Target: carboxymuconolactone decarboxylase-like domain-containing protein from Bacillales.

Target sequence: MNQCLQAIRDYKESVGVFQQMSPEFTQAYNEFTGVSFAEGSLSQKEKQLIALGVSLASQDEYCILYHTMEALHKGATEQEIYEALQVTAALRGGAAFSQLSLVRRALAVFKDQMQ

Starting minibinder sequence: SDKARDRMAAKVAKLMREAGLDDAADLLEKRMEEFKKDPDEEKMWDLYETLAEAIEDALEAAEGDEDAEAGLEEAQDALDFLFIYIFMMMPVNQ

Predicted complex (target, then binder):
């Protein structure tokens, strides 16, 4: 199974069980994060790029895919995606590059859906 | 109506037929029509595994045939891109 698909499957299986067992927590958490990512002084795009940087630094494969896709959906360019990676590399070094293949795969998926 | 998904699925089916996997392409098209009417994530995982296995088996059978391998690898990449898109667009509890 492709690396991205494995990360997606692992996340969905684990979080799905948690959501069924903890529906009130899940609802509150989704509302909380919804406020975090809402348009504000920073645009939704800028907030997704920040989240991408945090995801890269944390080595969170699902969140790297998710926030790359969300940033693109909110209008981020490929250049802006790579600049978020550049900022992360300045702070976390090789950790930013170790997950570059996931970022490139998300970019490819988004570009293919545009075609 | 997810036009991007439908275009990606059509591309996968075309590549599969060009690679000689007509039954796999037919299955993909049938199951995507079913998915439009009744989205079901577990059925999509089962479909992905079935189609991925068909391509892997064909790659093994085509060992040493560079043109056949290239076509099958392109179909494999397109299949993976389609299903990454599908699963990222679905909520966790569908």
């Amino acid at each position: 199974m492709n690396q991205c698909l494995q990360a997606i499957r692992d996340y969905k299986e684990s979080v799905g069980v948690f959501q069924q067992m903890s529906p009130e927590f899940t609802q509150a958490y989704n509302e909380f994060t919804g406020v975090s990512f809402a348009e504000g002084s920073l645009s939704q795009k800028e907030k997704q790029l920040i989240a991408l940087g945090v995801s890269l630094a944390s080595q969170d494969e699902y969140c790297i895919l998710y926030h790359t896709m969300e940033a693109l959906h909110k209008g981020a360019t490929e250049q802006e995606i790579y600049e978020a990676l550049q900022v992360t590399a300045a702070l976390r070094g090789g950790a930013a590059f170790s997950q570059l293949s996931l970022v490139r795969r998300a970019l490819a998926v988004f570009k293919d859906q545009m075609q | 109506s997810d036009k991007a998904r439908d275009r990606m699925a059509a591309k996968v089916a075309k590549l599969m037929r060009e690679a000689g996997l007509d039954d796999a392409a037919d299955l993909l098209e049938k199951r995507m029509e079913e998915f439009k009417k009744d989205p079901d994530e577990e059925k999509m995982w089962d479909l992905y595994e079935t189609l991925a296995e068909a391509i892997e088996d064909a790659l093994e059978a085509a060992e040493g045939d560079e043109d056949a391998e290239a076509g099958l690898e392109e179909a494999q990449d397109a299949l993976d891109f389609l299903f990454i898109y599908i699963f990222m667009m679905m909520p966790v509890n569908q």

All structures and outcomes here come from computational prediction, and none from measurement.

## Variant 1: position 89

The first change to the binder is M to N at position 89, and the predicted outcome is a gain of affinity over the starting design. In helix 4, M89 only grazes target M69, whereas N89 forms a hydrogen bond with target Q113. The neighbouring binder residue M88 also gains packing against target F110. The benefit may come from the new bond, or from a smaller side chain letting its neighbour settle against the target. The change is carried forward.

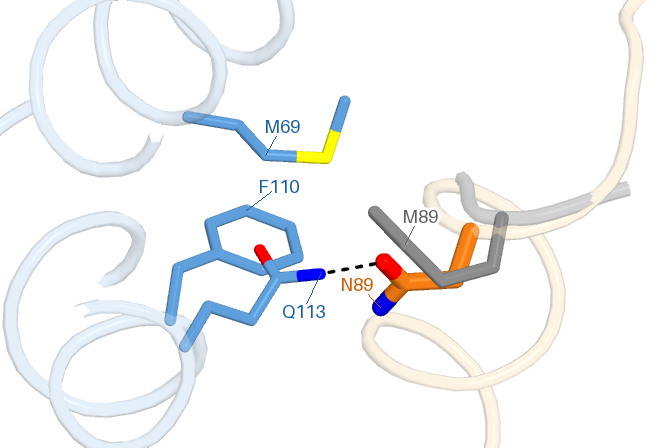
M to N at binder position 89, with the old side chain in gray, the new one in orange and target M69, F110 and Q113 in blue. The close-ups each come from a single predicted structure, whose polar contacts are dashed; only those that persist from model to model count as bonds in the text.

## Variant 2: position 93

After N to H at position 93, the modelled interface is plausibly as stable as that of the best design so far. The binder loop residue N93 rests against target Q19, while histidine makes only glancing contact with it. Close packing here appears to contribute little, and N93 stays.

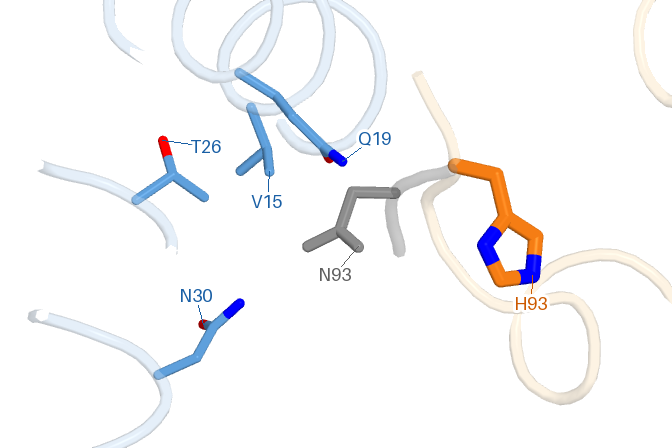
N to H at binder position 93, with target V15, Q19, T26 and N30.

## Variant 3: position 83

Given F to W at position 83, the variant is expected to fall far short of the best design so far in binding the target. F83, in binder helix 4, only brushes target L5. Tryptophan packs against that leucine, but the binder shifts on the target. Binder W45 and Y48 lose target M1, and binder F81 loses target A108, while binder M8 and F87 gain packing on target Q113 and K12, respectively. The larger ring probably fits only by displacing other parts of the interface. F83 is retained.

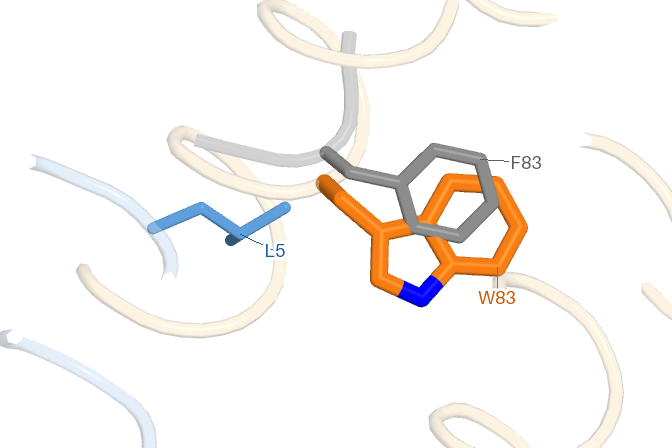
F to W at binder position 83, with target L5.

## Variant 4: position 80

The variant with D to R at position 80 is set against the best design so far, and its predicted binding is inferior. D80, in binder helix 4, hydrogen-bonds to target N2 and packs against target N2 and L5. Arginine contacts target M1 instead, and the pose moves. Binder A4 and R7 gain contacts with target M114 and Q113, respectively, but binder W45 and Y48 leave target M1, and binder F81 leaves target A108. A long, positive side chain seems poorly suited to the space beside target N2, and the change is dropped.

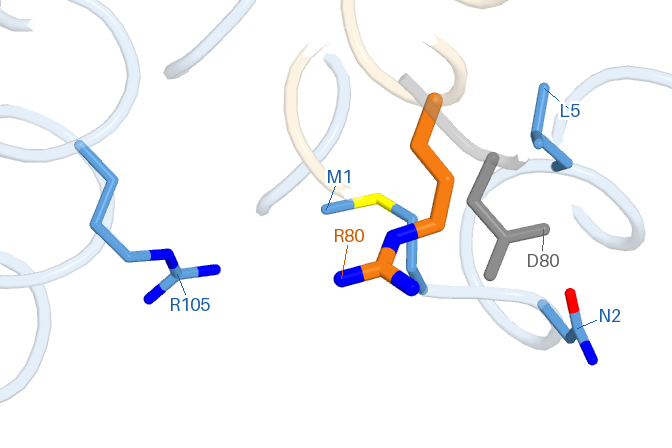
D to R at binder position 80, with target M1, N2, L5 and R105.

## Variant 5: position 84

After I to L at position 84, the computed affinity for the target is much lower. From helix 4, binder I84 reaches target C4, L5, I8, R105 and V109. Leucine keeps target L5 and I8 and adds L65, but gives up the rest. The binder shifts, gaining contacts through R7 and M8 in helix 1 while its F81, Y85 and M88 each lose some packing. Since the two side chains are alike in size and hydrophobicity, the likely cause is shape: isoleucine branches closer to the backbone. I84 is kept.

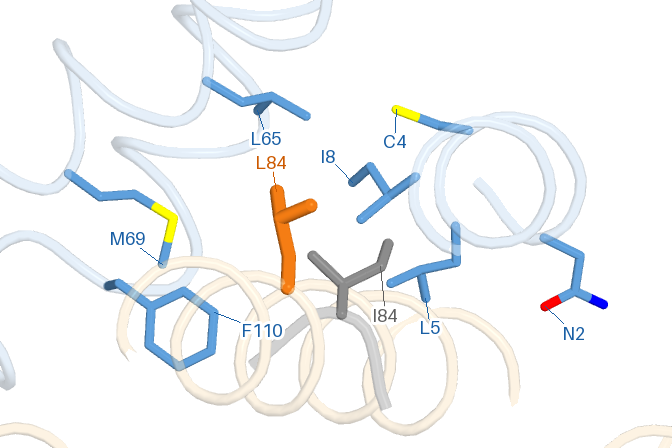
I to L at binder position 84, with target residues including C4, L5, I8 and L65.

## Variant 6: position 81

For binding to the target, F to N at position 81 is predicted to be beneficial. F81, in binder helix 4, lies against target A108 and V109. Asparagine keeps the V109 contact and forms a hydrogen bond with target R105. In addition, binder D77 gains a salt bridge to target R105, and binder I84 and M88 gain packing on target F110 and M69, respectively. A small polar group may suit the nearby arginine and let the helix seat more closely. This change is carried forward together with N89.

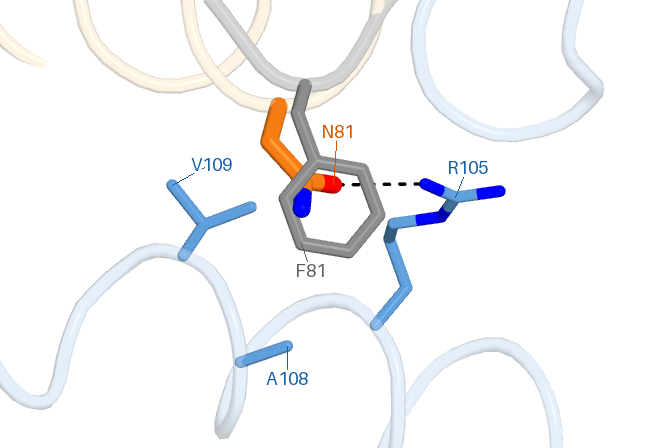
F to N at binder position 81, with target R105, A108 and V109.

## Variant 7: position 81

For N to M at position 81, the predicted outcome is a loss of affinity relative to the best design so far. Methionine packs against target A108 and V109, as phenylalanine does, and the hydrogen bond to target R105 disappears. Both larger, nonpolar residues fare worse than asparagine, which suggests that a compact partner for the arginine is worth more than added hydrophobic contact. N81 stays.

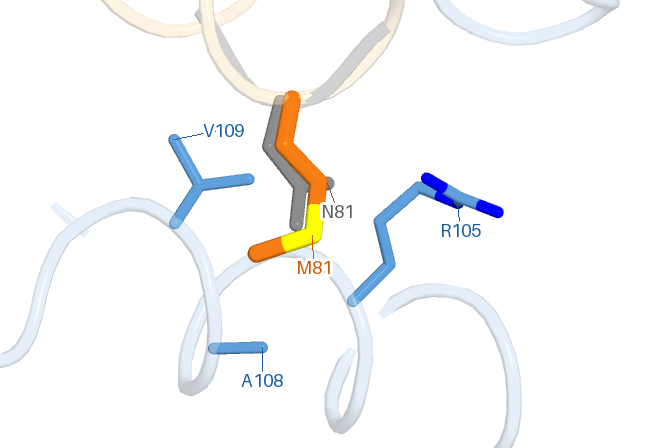
N to M at binder position 81, with target R105, A108 and V109.

## Variant 8: position 83

The modelled interface after F to L at position 83 is plausibly as stable as before. Leucine turns the marginal contact with target L5 into closer packing, without an evident benefit. Taken with the tryptophan variant, this suggests that the position accepts a moderately sized hydrophobic residue but has little room for more bulk. The change is not adopted.

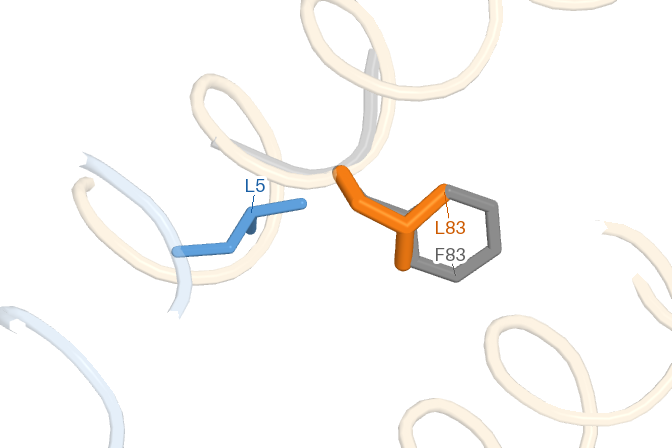
F to L at binder position 83, with target L5.

## Variant 9: position 93

Given N to H at position 93, now in a binder carrying N81, the variant is expected to roughly equal the best design so far in binding. Here asparagine only skims target Q19, while histidine packs against it and forms a hydrogen bond. Neither looser nor closer contact with this glutamine alters the outcome, so it is probably peripheral. N93 again stays.

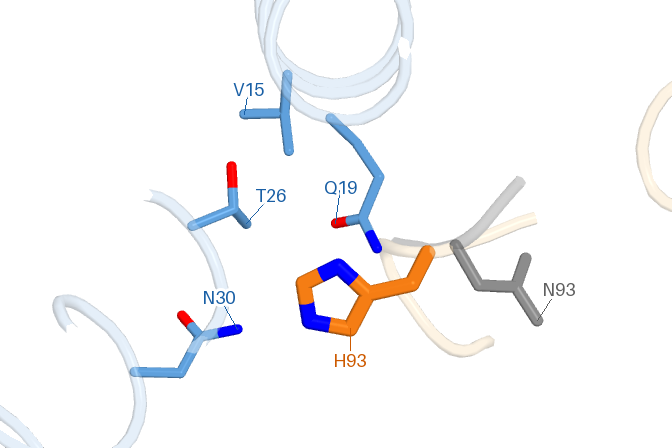
N to H at binder position 93, with target V15, Q19, T26 and N30.

## Variant 10: position 8

With M to F at position 8, predicted binding is indistinguishable from that of the best design so far. M8, in binder helix 1, scarcely reaches target V109, whereas phenylalanine packs against target V109 and Q113. The contacts do not explain why the added packing brings no gain. M8 is retained.

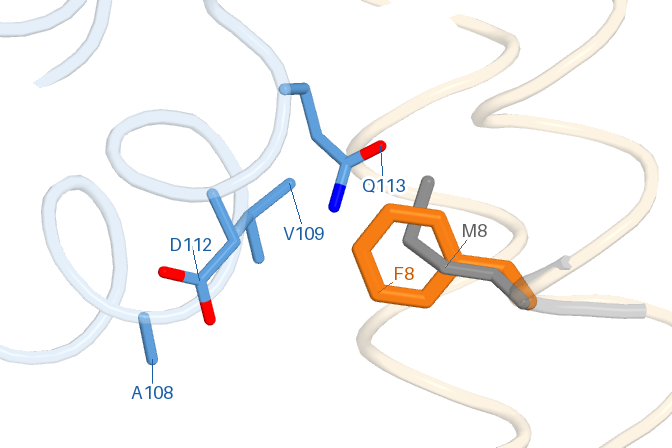
M to F at binder position 8, with target A108, V109, D112 and Q113.

## Variant 11: position 41

After E to W at position 41, the computed affinity is about the same. E41, in binder helix 3, packs against target K12 and forms a salt bridge with it. Tryptophan gives up the charge pair, but lies against target K12 and E13 and hydrogen-bonds to the latter. Elsewhere, the backbone of binder M88 gains a hydrogen bond to target K12, and binder Y48 loses target M1. These gains and losses may cancel, and E41 is kept.

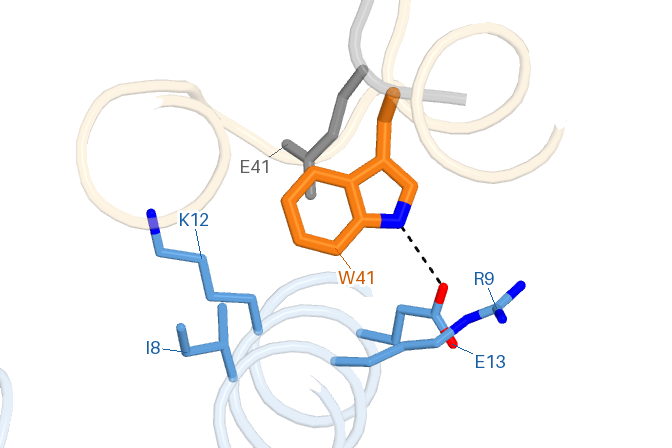
E to W at binder position 41, with target I8, R9, K12 and E13.

## Variant 12: position 48

For binding to the target, Y to L at position 48 is predicted to be inconsequential. Y48, in binder helix 3, covers target M1 and L5, while leucine contacts only L5. The salt bridge between binder E49 and target R9 is also lost. Neither missing contact appears essential, but the change offers no advantage and is set aside.

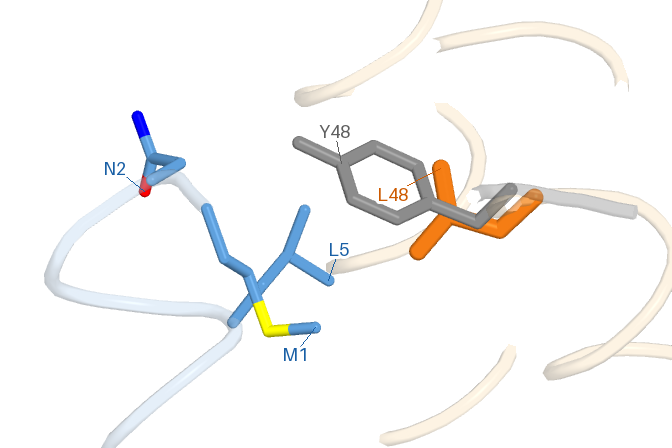
Y to L at binder position 48, with target M1, N2 and L5.

## Variant 13: position 87

The change is F to Y at position 87, and the predicted outcome is a loss of affinity. F87, in binder helix 4, packs against target L5, and its backbone hydrogen-bonds to target K12. Tyrosine preserves both interactions and adds target I8, so the contacts alone do not account for the loss. One possibility is that its hydroxyl is costly to place near these nonpolar side chains. F87 stays.

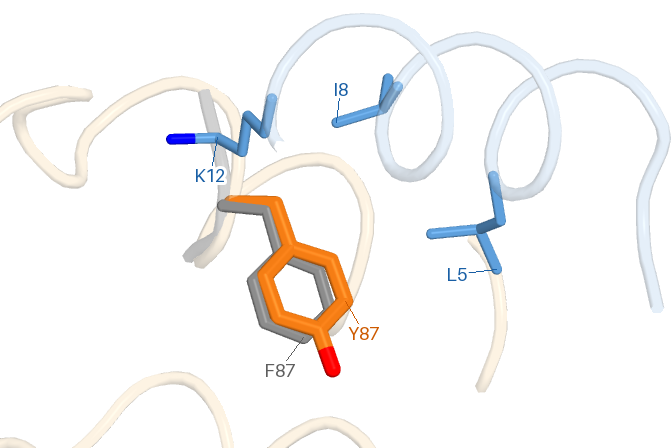
F to Y at binder position 87, with target L5, I8 and K12.

## Variant 14: position 94

After Q to T at position 94, the predicted interface is plausibly as stable as before. Q94 ends the binder's terminal loop and makes a backbone hydrogen bond with target Q20, while threonine has no persistent contact with the target. Chain ends are often mobile, which may be why this bond seems dispensable. The change is not carried forward.

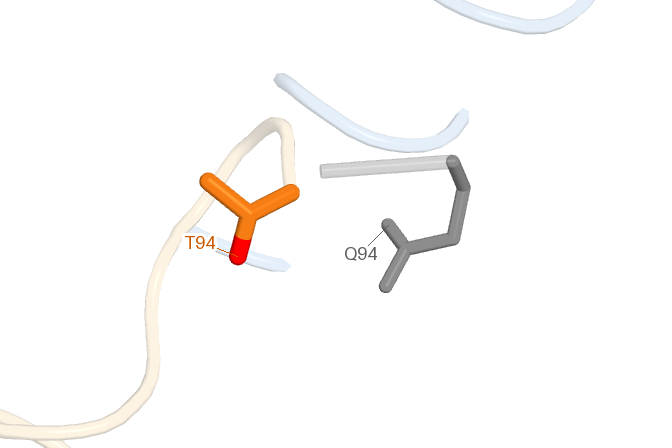
Q to T at binder position 94, with the old binder laid onto the new pose and no target residue near enough to be drawn.

## Variant 15: position 77

Given D to W at position 77, the variant is expected to bind about as well as the best design so far. The salt bridge from D77, in binder helix 4, to target R105 gives way to packing against the same residue. Aromatic rings can interact favorably with arginine, so one kind of contact may substitute for the other. D77 is retained.

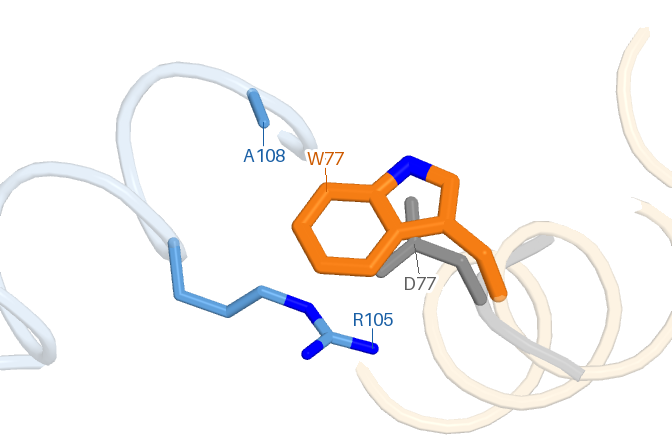
D to W at binder position 77, with target R105 and A108.

## Variant 16: position 45

Compared with the best design so far, the variant with W to N at position 45 shows inferior predicted binding. W45, in binder helix 3, spans target M1, L5 and R9, whereas asparagine is left with a faint contact to R9. The loss probably arises because a short polar side chain cannot cover the nonpolar surface that the indole ring does. W45 is kept.

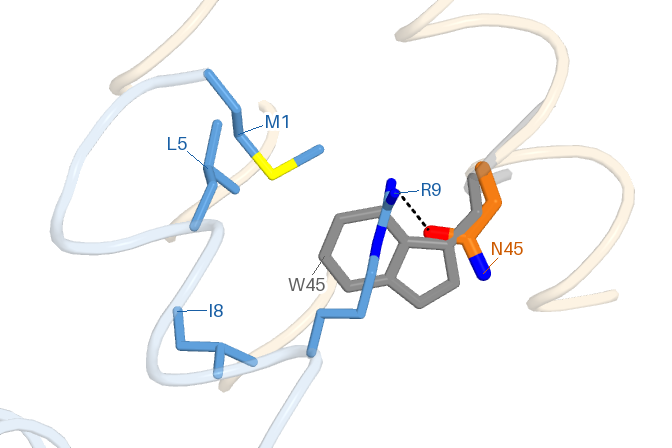
W to N at binder position 45, with target M1, L5, I8 and R9.

## Variant 17: position 89

After N to A at position 89, the computed affinity is essentially unchanged. In the best design so far, binder N89 no longer bonds to target Q113 and only grazes target M69 and F110. Alanine makes no lasting contact at all. Its similar performance suggests that the earlier gain here owes more to removing methionine than to a specific hydrogen bond. N89 stays.

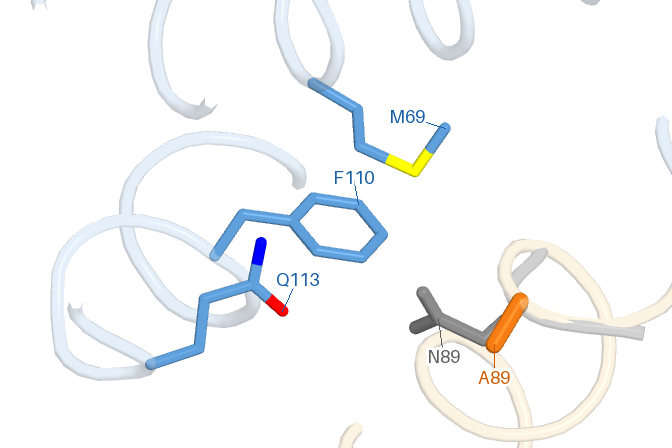
N to A at binder position 89, with target M69, F110 and Q113.

## Variant 18: position 80

For binding to the target, D to N at position 80 is predicted to make little difference. Asparagine loses the hydrogen bond to target N2 but still packs against target N2 and L5. Binder F83 and N93 also gain packing on target L5 and Q19, respectively. Alongside the arginine variant, this suggests that a compact side chain matters more here than a negative charge. D80 is retained.

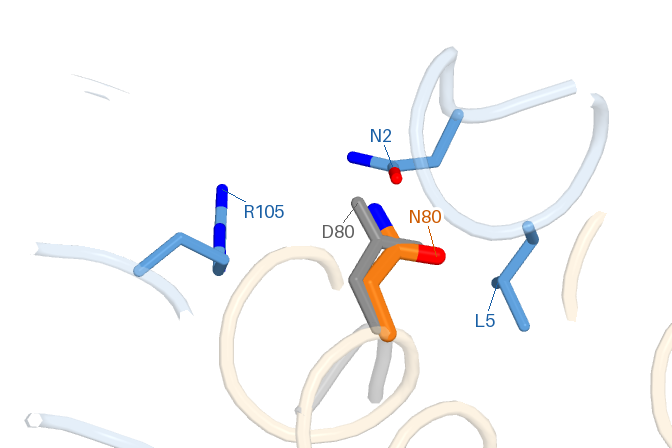
D to N at binder position 80, with target N2, L5 and R105.

## Final design

The best design overall carries M to N at position 89 and F to N at position 81. It is predicted to bind far better than the starting design, and its interface is modelled with confidence.

Final sequence: SDKARDRMAAKVAKLMREAGLDDAADLLEKRMEEFKKDPDEEKMWDLYETLAEAIEDALEAAEGDEDAEAGLEEAQDALDNLFIYIFMNMPVNQ

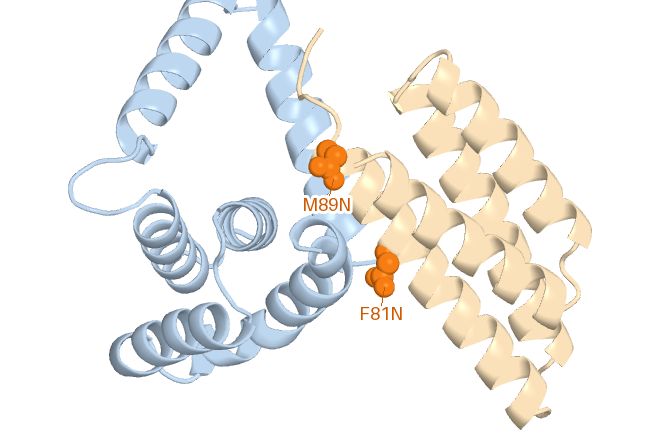
The final complex, with the target in pale blue, the binder in pale orange and the side chains that differ from the start as orange spheres.

## What the target wants from a binder

The predictions favor a closely fitted hydrophobic core on binder helix 4. Position 84 calls for isoleucine, which bridges target C4, L5 and I8 on one side and R105, V109 and F110 on the other. Position 87 favors phenylalanine against target L5. Binder Y85 and M88 also pack broadly, although no variant tests them. From helix 3, a large ring at binder position 45 covers target M1, L5 and R9.

Beside this core, the predictions favor compact binder residues: asparagine at 81 to pair with target R105, aspartate or asparagine at 80 next to target N2, and asparagine or alanine at 89. Binder positions 8, 41, 48, 77, 93 and 94 tolerate the changes tried, and added contacts there bring no predicted gain.

The binder residues that the predictions disfavor most are tryptophan at 83 and leucine at 84, both of which shift the pose. Arginine at 80, phenylalanine or methionine at 81, tyrosine at 87, methionine at 89 and asparagine at 45 are also expected to weaken binding.